User: The target is a type II toxin-antitoxin system RelE/ParE family toxin from Phyllobacteriaceae.

Target sequence: MKLVFLASTKPDLEWFRTYYEKIFPEGAGAARRQYVKAIDNIVFNPYIGRQVGMEGLRKFPVRKTPFAIVYEVFDDRVEIIRIWDQRADPELLELHEEAAVLE

Starting nanobody, numbered sequentially along the chain: QVQLQESGGGLVQAGGSLRLSCAASGRTYVPRAMGWFRQAPGKEREFVAAIDLDFGDTKYVDSVKGRFTISRDNSKNTVYLEMNSLKPEDTAVYYCGAVVHYVTYPVGPEDYDYWGQGTQVTVSS

Modelled complex:
Amino acid sequence: MKLVFLASTKPDLEWFRTYYEKIFPEGAGAARRQYVKAIDNIVFNPYIGRQVGMEGLRKFPVRKTPFAIVYEVFDDRVEIIRIWDQRADPELLELHEEAAVLE
Amino acid sequence: QVQLQESGGGLVQAGGSLRLSCAASGRTYVPRAMGWFRQAPGKEREFVAAIDLDFGDTKYVDSVKGRFTISRDNSKNTVYLEMNSLKPEDTAVYYCGAVVHYVTYPVGPEDYDYWGQGTQVTVSS
């Protein structure tokens, strides 16, 4: 099953990179490994994450980091929607139904 | 859908340098990796270099190591191929490719989802 990243992940990936380059560089190697492992787990079993919000959005943690992967499962693909710093304000996650019309 | 536009090809003397650019555009998916391939007349398309857009890891075919450098500008969705110490055997059409699905080591052409139209590099002796 193919796994693709939506444009909504761009600022999240920039923050993930910046966090481990500038704020917590000692954790960068471990965080990268846990990030890759989390993606591999979702590819192997797309239903591994817990359901959140509406209509089958799922969330799966990147272990030992403040980040989680928010994604959706379709018949032919998995779409990664956010790589979310769970310490951030939940309102900025933008999982409200109205956010779907931004693009 | 991702669209790729190469630029920077041309004619150069052996020992010279060129810089290729490939700009990716599209609204839906973020590329995970981008790479350069080349094809000389009568030959198969050959892997040259790739860069992972998440972590910046690079891979090169052995024949270009030390001479070519792939780099990225994520703010512009653009990758560059800096080609130095060019040789006549580097003469080829250079194609930019993009991977939008998760794959670990995209060195084969079958790993790439989108391709540019190619840019000619000609190295005279």

All structures and binding effects here are model predictions, not experimental findings.

What does the binder edit Arg32Leu do?

Reply: It is expected to help. Both side chains rest against the target's Phe5 from CDR1, and with leucine present, the binder's Val30 also packs on that ring. An uncharged, hydrophobic side chain probably suits the aromatic surface better than arginine does. This variant becomes the parent.

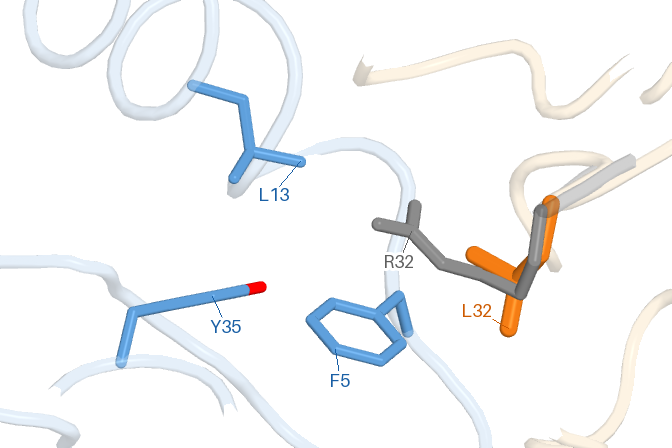
Arg32Leu near the target's Phe5, Leu13 and Tyr35, with the old side chain in gray, the new one in orange and target residues in blue. The close-ups each come from a single predicted structure, whose polar contacts are dashed; the text goes by what most predictions agree on, which may be fewer bonds.

User: What about Tyr29Phe, in the same loop?

Reply: Predicted binding is sharply reduced, and no reliable bound arrangement emerges. The parent's Tyr29 lies against the target's Val4 and Leu6 and hydrogen-bonds to its Glu79. Phenylalanine keeps the ring but lacks the hydroxyl, which suggests that this polar link is important for seating CDR1. Tyr29 stays.

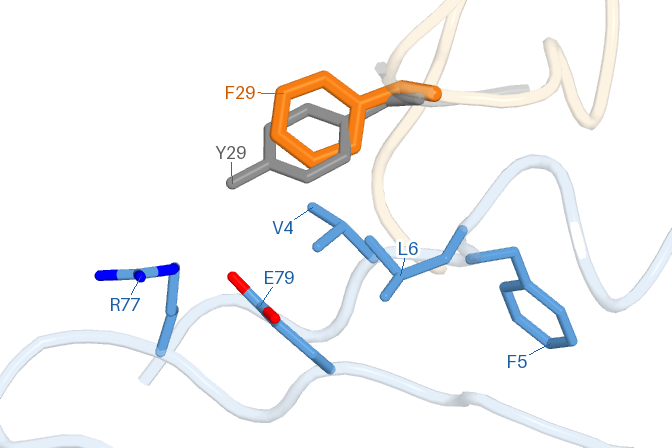
Tyr29Phe with the target's Val4, Phe5, Leu6, Arg77 and Glu79.

User: How does Arg27Tyr/Asp113Glu fare?

Reply: It underperforms badly in silico, and its placement on the target is uncertain. In the parent, Arg27 in CDR1 only grazes the target's Ala7, and Asp113 in CDR3 only grazes its Lys2. Such marginal contacts do not explain the drop, and neither edit can be singled out. Both are discarded.

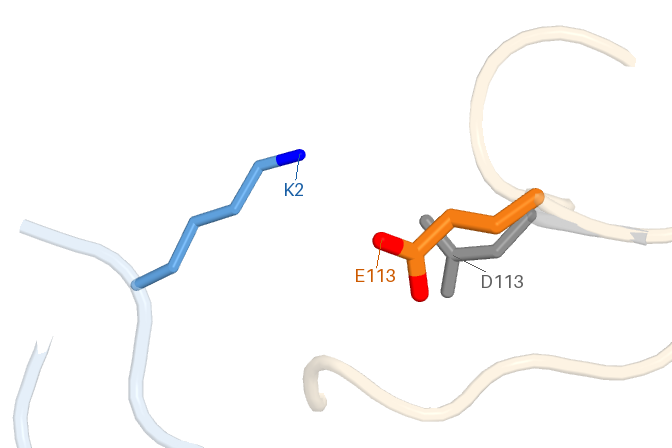
Asp113Glu beside the target's Lys2, with the variant overlaid on the parent's pose.

User: What happens with Asp54Arg in CDR2?

Reply: It is expected to hurt. Asp54 sits at the fringe of the target's Leu13, Arg17 and Tyr35. Arginine reaches far enough to pack on Tyr35, but the binder's Val30 loses its contacts with the target's Phe5 and Lys10. A positive charge may be poorly suited to a partly hydrophobic patch that already holds Arg17. The parent is unchanged.

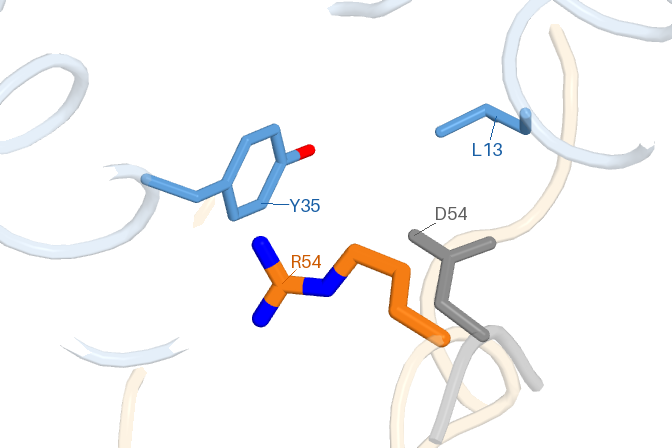
Asp54Arg with the target's Leu13 and Tyr35.

User: And Asp54Phe?

Reply: This is predicted to boost binding greatly. Where aspartate hardly reaches the target, phenylalanine nestles against Leu13, Phe16, Arg17 and Tyr35. These helical residues offer aliphatic and aromatic surfaces, including the hydrocarbon stem of the arginine, so the gain likely comes from covering them with a large nonpolar group. The new parent carries Leu32 and Phe54.

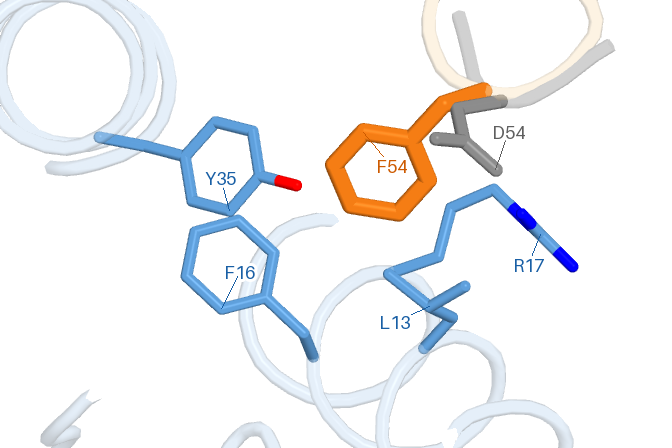
Asp54Phe with the target's Leu13, Phe16, Arg17 and Tyr35.

User: What is the effect of Tyr29Met/Val30Leu?

Reply: Predicted binding is reduced. Leu30 preserves what valine does, a backbone hydrogen bond to the target's Phe5 and packing on Phe5 and Lys10. Met29 keeps only the contact with the target's Val4, giving up Leu6 and the hydrogen bonds that this parent's Tyr29 makes to Arg77 and Glu79. That points toward position 29, though the pair does not isolate it. Neither edit is kept.

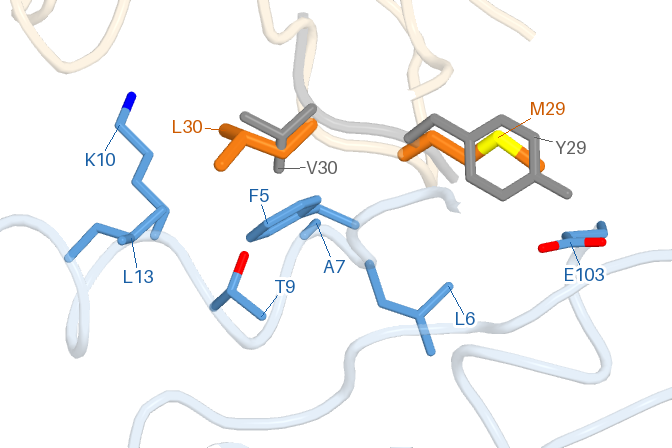
Tyr29Met/Val30Leu, with target residues including Phe5, Leu6, Ala7, Lys10 and Leu13.

User: How does Phe54Met compare with the parent?

Reply: It is predicted to be harmless, with no clear gain either. Methionine still covers the target's Leu13, Phe16 and Arg17. It lets go of Tyr35, while the binder's Val30 picks up a contact with the target's Ala7. The patch seems to need a sizeable hydrophobic side chain, not necessarily an aromatic one. The parent retains Phe54.

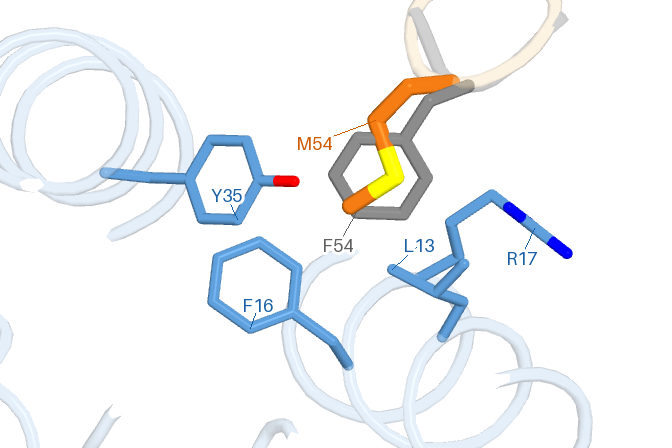
Phe54Met with the target's Leu13, Phe16, Arg17 and Tyr35.

User: What about Tyr29Ala/Phe54Val?

Reply: The pair is predicted to be very harmful, and the complex cannot be modelled with confidence. Alanine has neither the ring that meets the target's Val4 and Leu6 nor the hydroxyl that reaches Arg77 and Glu79. Valine may be too short to span the patch from Leu13 to Tyr35 as Phe54 does. Their shares of the loss cannot be separated, and both are dropped.

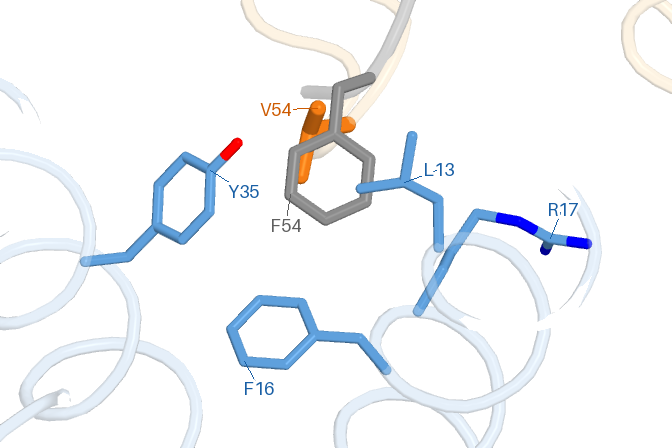
Phe54Val with the target's Leu13, Phe16, Arg17 and Tyr35.

User: And Tyr29Gly on its own?

Reply: It is predicted to diminish binding severely, leaving no trustworthy pose. Glycine removes the whole side chain that packs on the target's Val4 and Leu6 and bonds to Arg77 and Glu79, and it may also loosen the loop. Even with Phe54 in place, the interface appears to depend on Tyr29, which remains.

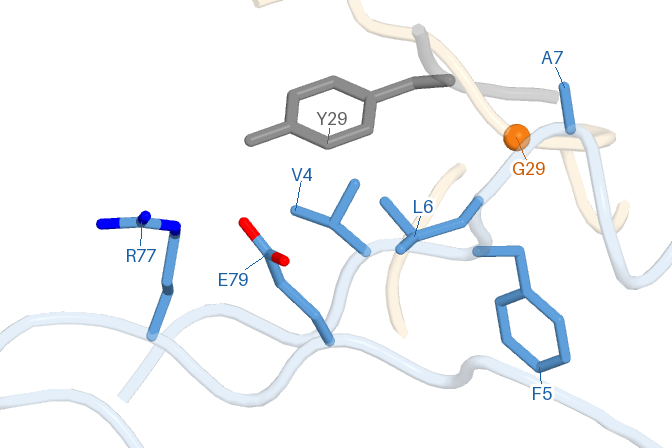
Tyr29Gly, with target residues including Val4, Leu6, Arg77 and Glu79.

User: What does Asp57Tyr do?

Reply: It is expected to hurt a great deal. Asp57 in CDR2 forms a salt bridge with the target's Arg32. Tyrosine still hydrogen-bonds to that arginine and also lies against it, but carries no negative charge. The charge pairing is apparently worth more than the added surface, so the parent keeps Asp57.

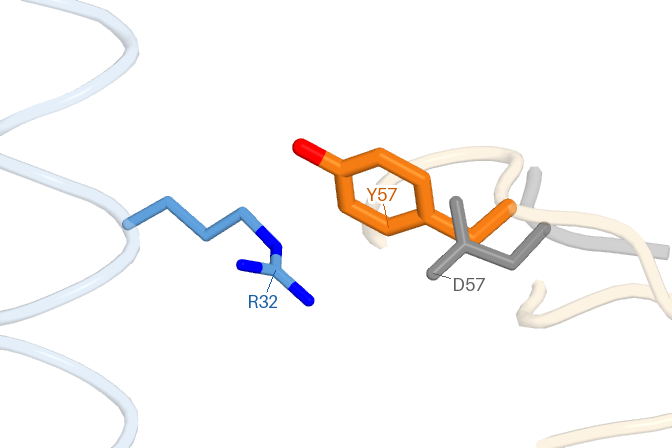
Asp57Tyr beside the target's Arg32.

User: How about Leu53Trp/Phe55Glu, also in CDR2?

Reply: Predicted binding is greatly reduced, and the binder finds no convincing position on the target. In the parent, Leu53 only brushes the target's Arg17, while Phe55 packs on its Arg32 and Tyr35. Glutamate could in principle pair with that arginine, but it gives up the broad nonpolar face of the ring, and tryptophan may crowd the loop. Either could be responsible, and neither is adopted.

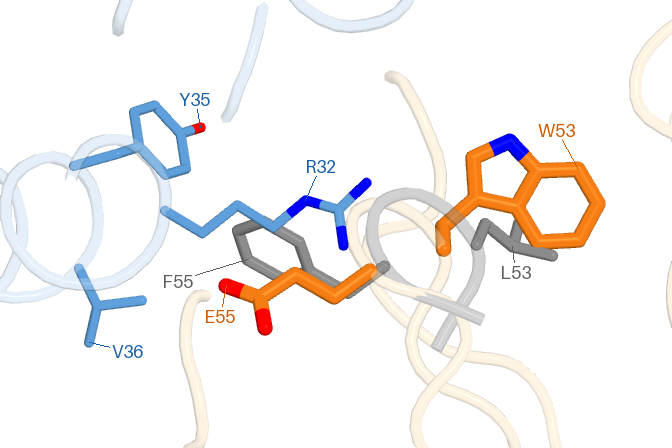
Leu53Trp/Phe55Glu with the target's Arg32, Tyr35 and Val36.

User: What happens with Leu32Asp in the binder?

Reply: This is predicted to be strongly harmful, with no dependable model of the complex. Leu32 rests on the target's Phe5, and aspartate would put a short, charged group against that ring. Since leucine also outperforms the original arginine in silico, the position seems to prefer a hydrophobic side chain to a charge of either sign. Leu32 stays.

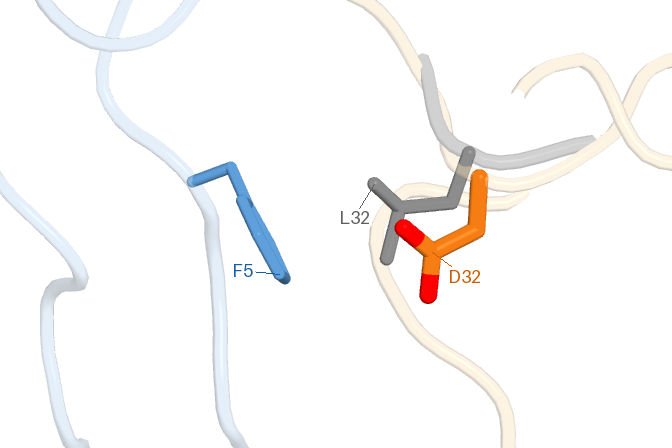
Leu32Asp beside the target's Phe5, with the variant superimposed on the parent's pose.

User: And Phe55Tyr?

Reply: Predicted binding is essentially unchanged. Tyrosine packs on the target's Arg32 and Tyr35 just as phenylalanine does, and its hydroxyl gains no hydrogen bond to the target. The shared ring presumably does the work. The parent keeps Phe55.

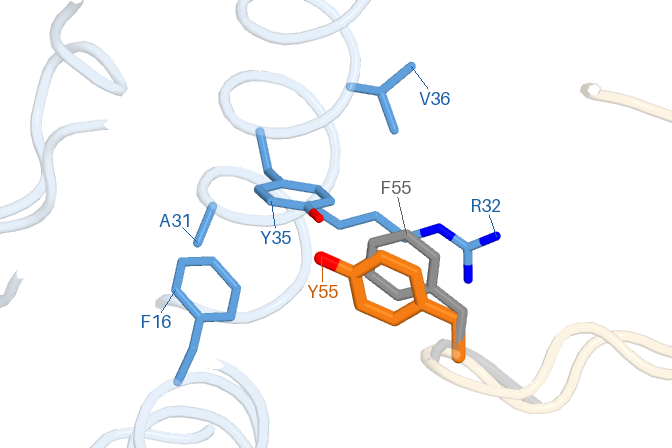
Phe55Tyr, with target residues including Phe16, Arg32, Tyr35 and Val36.

User: What is the outcome for Val30Tyr/Val100Trp?

Reply: The variant underperforms by a wide margin in silico. Tyr30 retains valine's backbone hydrogen bond to the target's Phe5 and its contact with Lys10, but its side chain packs on Leu13 instead of Phe5. In CDR3, Trp100 only skims the target's Leu3, Val4 and Phe5, as valine does. The binder's framework Asn74 gains a backbone hydrogen bond to Lys10, which does not make up the difference. Lost packing on Phe5 or the added bulk at either position may be the cause. Both valines remain.

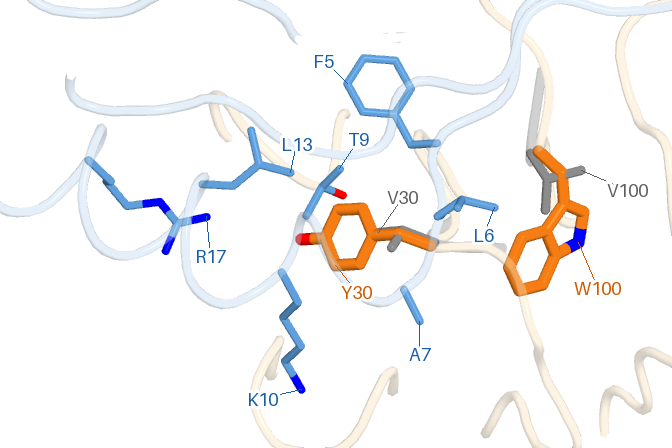
Val30Tyr/Val100Trp, with target residues including Phe5, Ala7, Lys10 and Leu13.

User: What about Tyr29Leu/Phe55Met?

Reply: Together they are predicted to diminish binding markedly. Leu29 holds on to the target's Val4 but loses Leu6 and the hydrogen bonds to Arg77 and Glu79. Met55 stays on the target's Arg32 and trades Tyr35 for Phe16. Elsewhere, the binder's Val30 shifts from the target's Phe5 to Ala7, and its framework Arg72 forms a salt bridge with the target's Glu21. The drop fits the other replacements of Tyr29, although Met55 may contribute. Neither edit is carried forward.

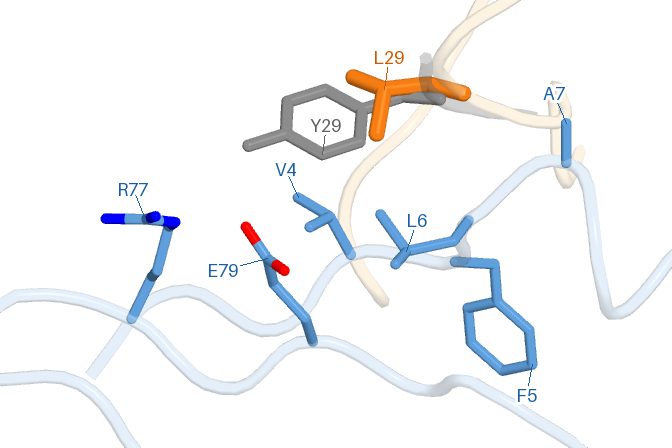
Tyr29Leu, with target residues including Val4, Leu6, Arg77 and Glu79.

User: And Arg27Ser/Tyr105Asn?

Reply: Predicted binding is improved. Ser27, like the arginine before it, only just reaches the target's Ala7, and neither tyrosine nor asparagine at position 105 in CDR3 makes a consistent contact with the target. The contacts therefore do not explain the gain, and it cannot be assigned to one edit. Both are kept.

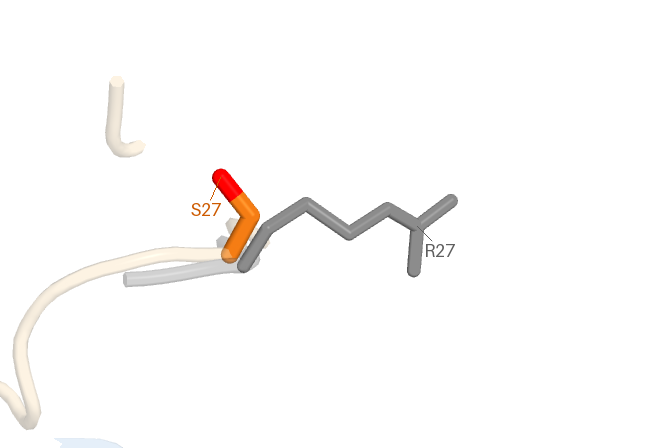
Arg27Ser, with no target residue near enough to be drawn.

User: Which design is best overall?

Reply: The one carrying Arg27Ser/Arg32Leu/Asp54Phe/Tyr105Asn. It far outperforms the starting nanobody in silico, and its interface is modelled with confidence.

Its sequence is: QVQLQESGGGLVQAGGSLRLSCAASGSTYVPLAMGWFRQAPGKEREFVAAIDLFFGDTKYVDSVKGRFTISRDNSKNTVYLEMNSLKPEDTAVYYCGAVVHYVTNPVGPEDYDYWGQGTQVTVSS

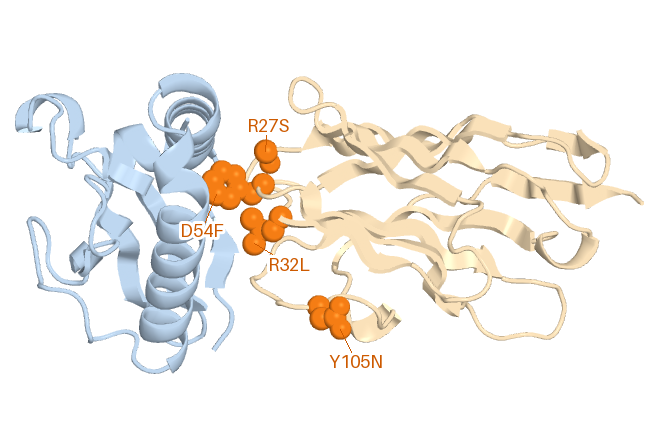
The whole final complex, with the target in pale blue, the binder in pale orange and the side chains that differ from the start as orange spheres.

User: What does this target want from a binder?

Reply: The predictions favor a binder that lines up along the target's first strand and covers the helices beside it. Backbone hydrogen bonds run from the binder's Thr28, Val30 and Tyr102 to the target's Ala7, Phe5 and Leu3, respectively. In CDR1, the preference is for tyrosine at 29, with its ring on the target's Val4 and Leu6 and its hydroxyl at Arg77 and Glu79, and for modest hydrophobic side chains at 30 and 32 against the target's Phe5.

In CDR2, the predictions favor phenylalanine or methionine at 54 over the target's Leu13, Phe16 and Arg17. Phenylalanine or tyrosine suits position 55, against the target's Arg32 and Tyr35, and aspartate at 57 pairs with the same arginine. In CDR3, His101 packs on the target's Lys2, while Tyr102 meets Leu3, Ile39 and Val43 and hydrogen-bonds to Asp40. No variant alters these two binder residues, so their preferences are untested.

The predictions argue against replacing the binder's Tyr29, even with phenylalanine, against a charge at its position 32 or 54, and against trading the Asp57 salt bridge for an aromatic contact. Bulky aromatics at 27, 30, 53 and 100 also warrant caution, though each is seen only alongside a second edit.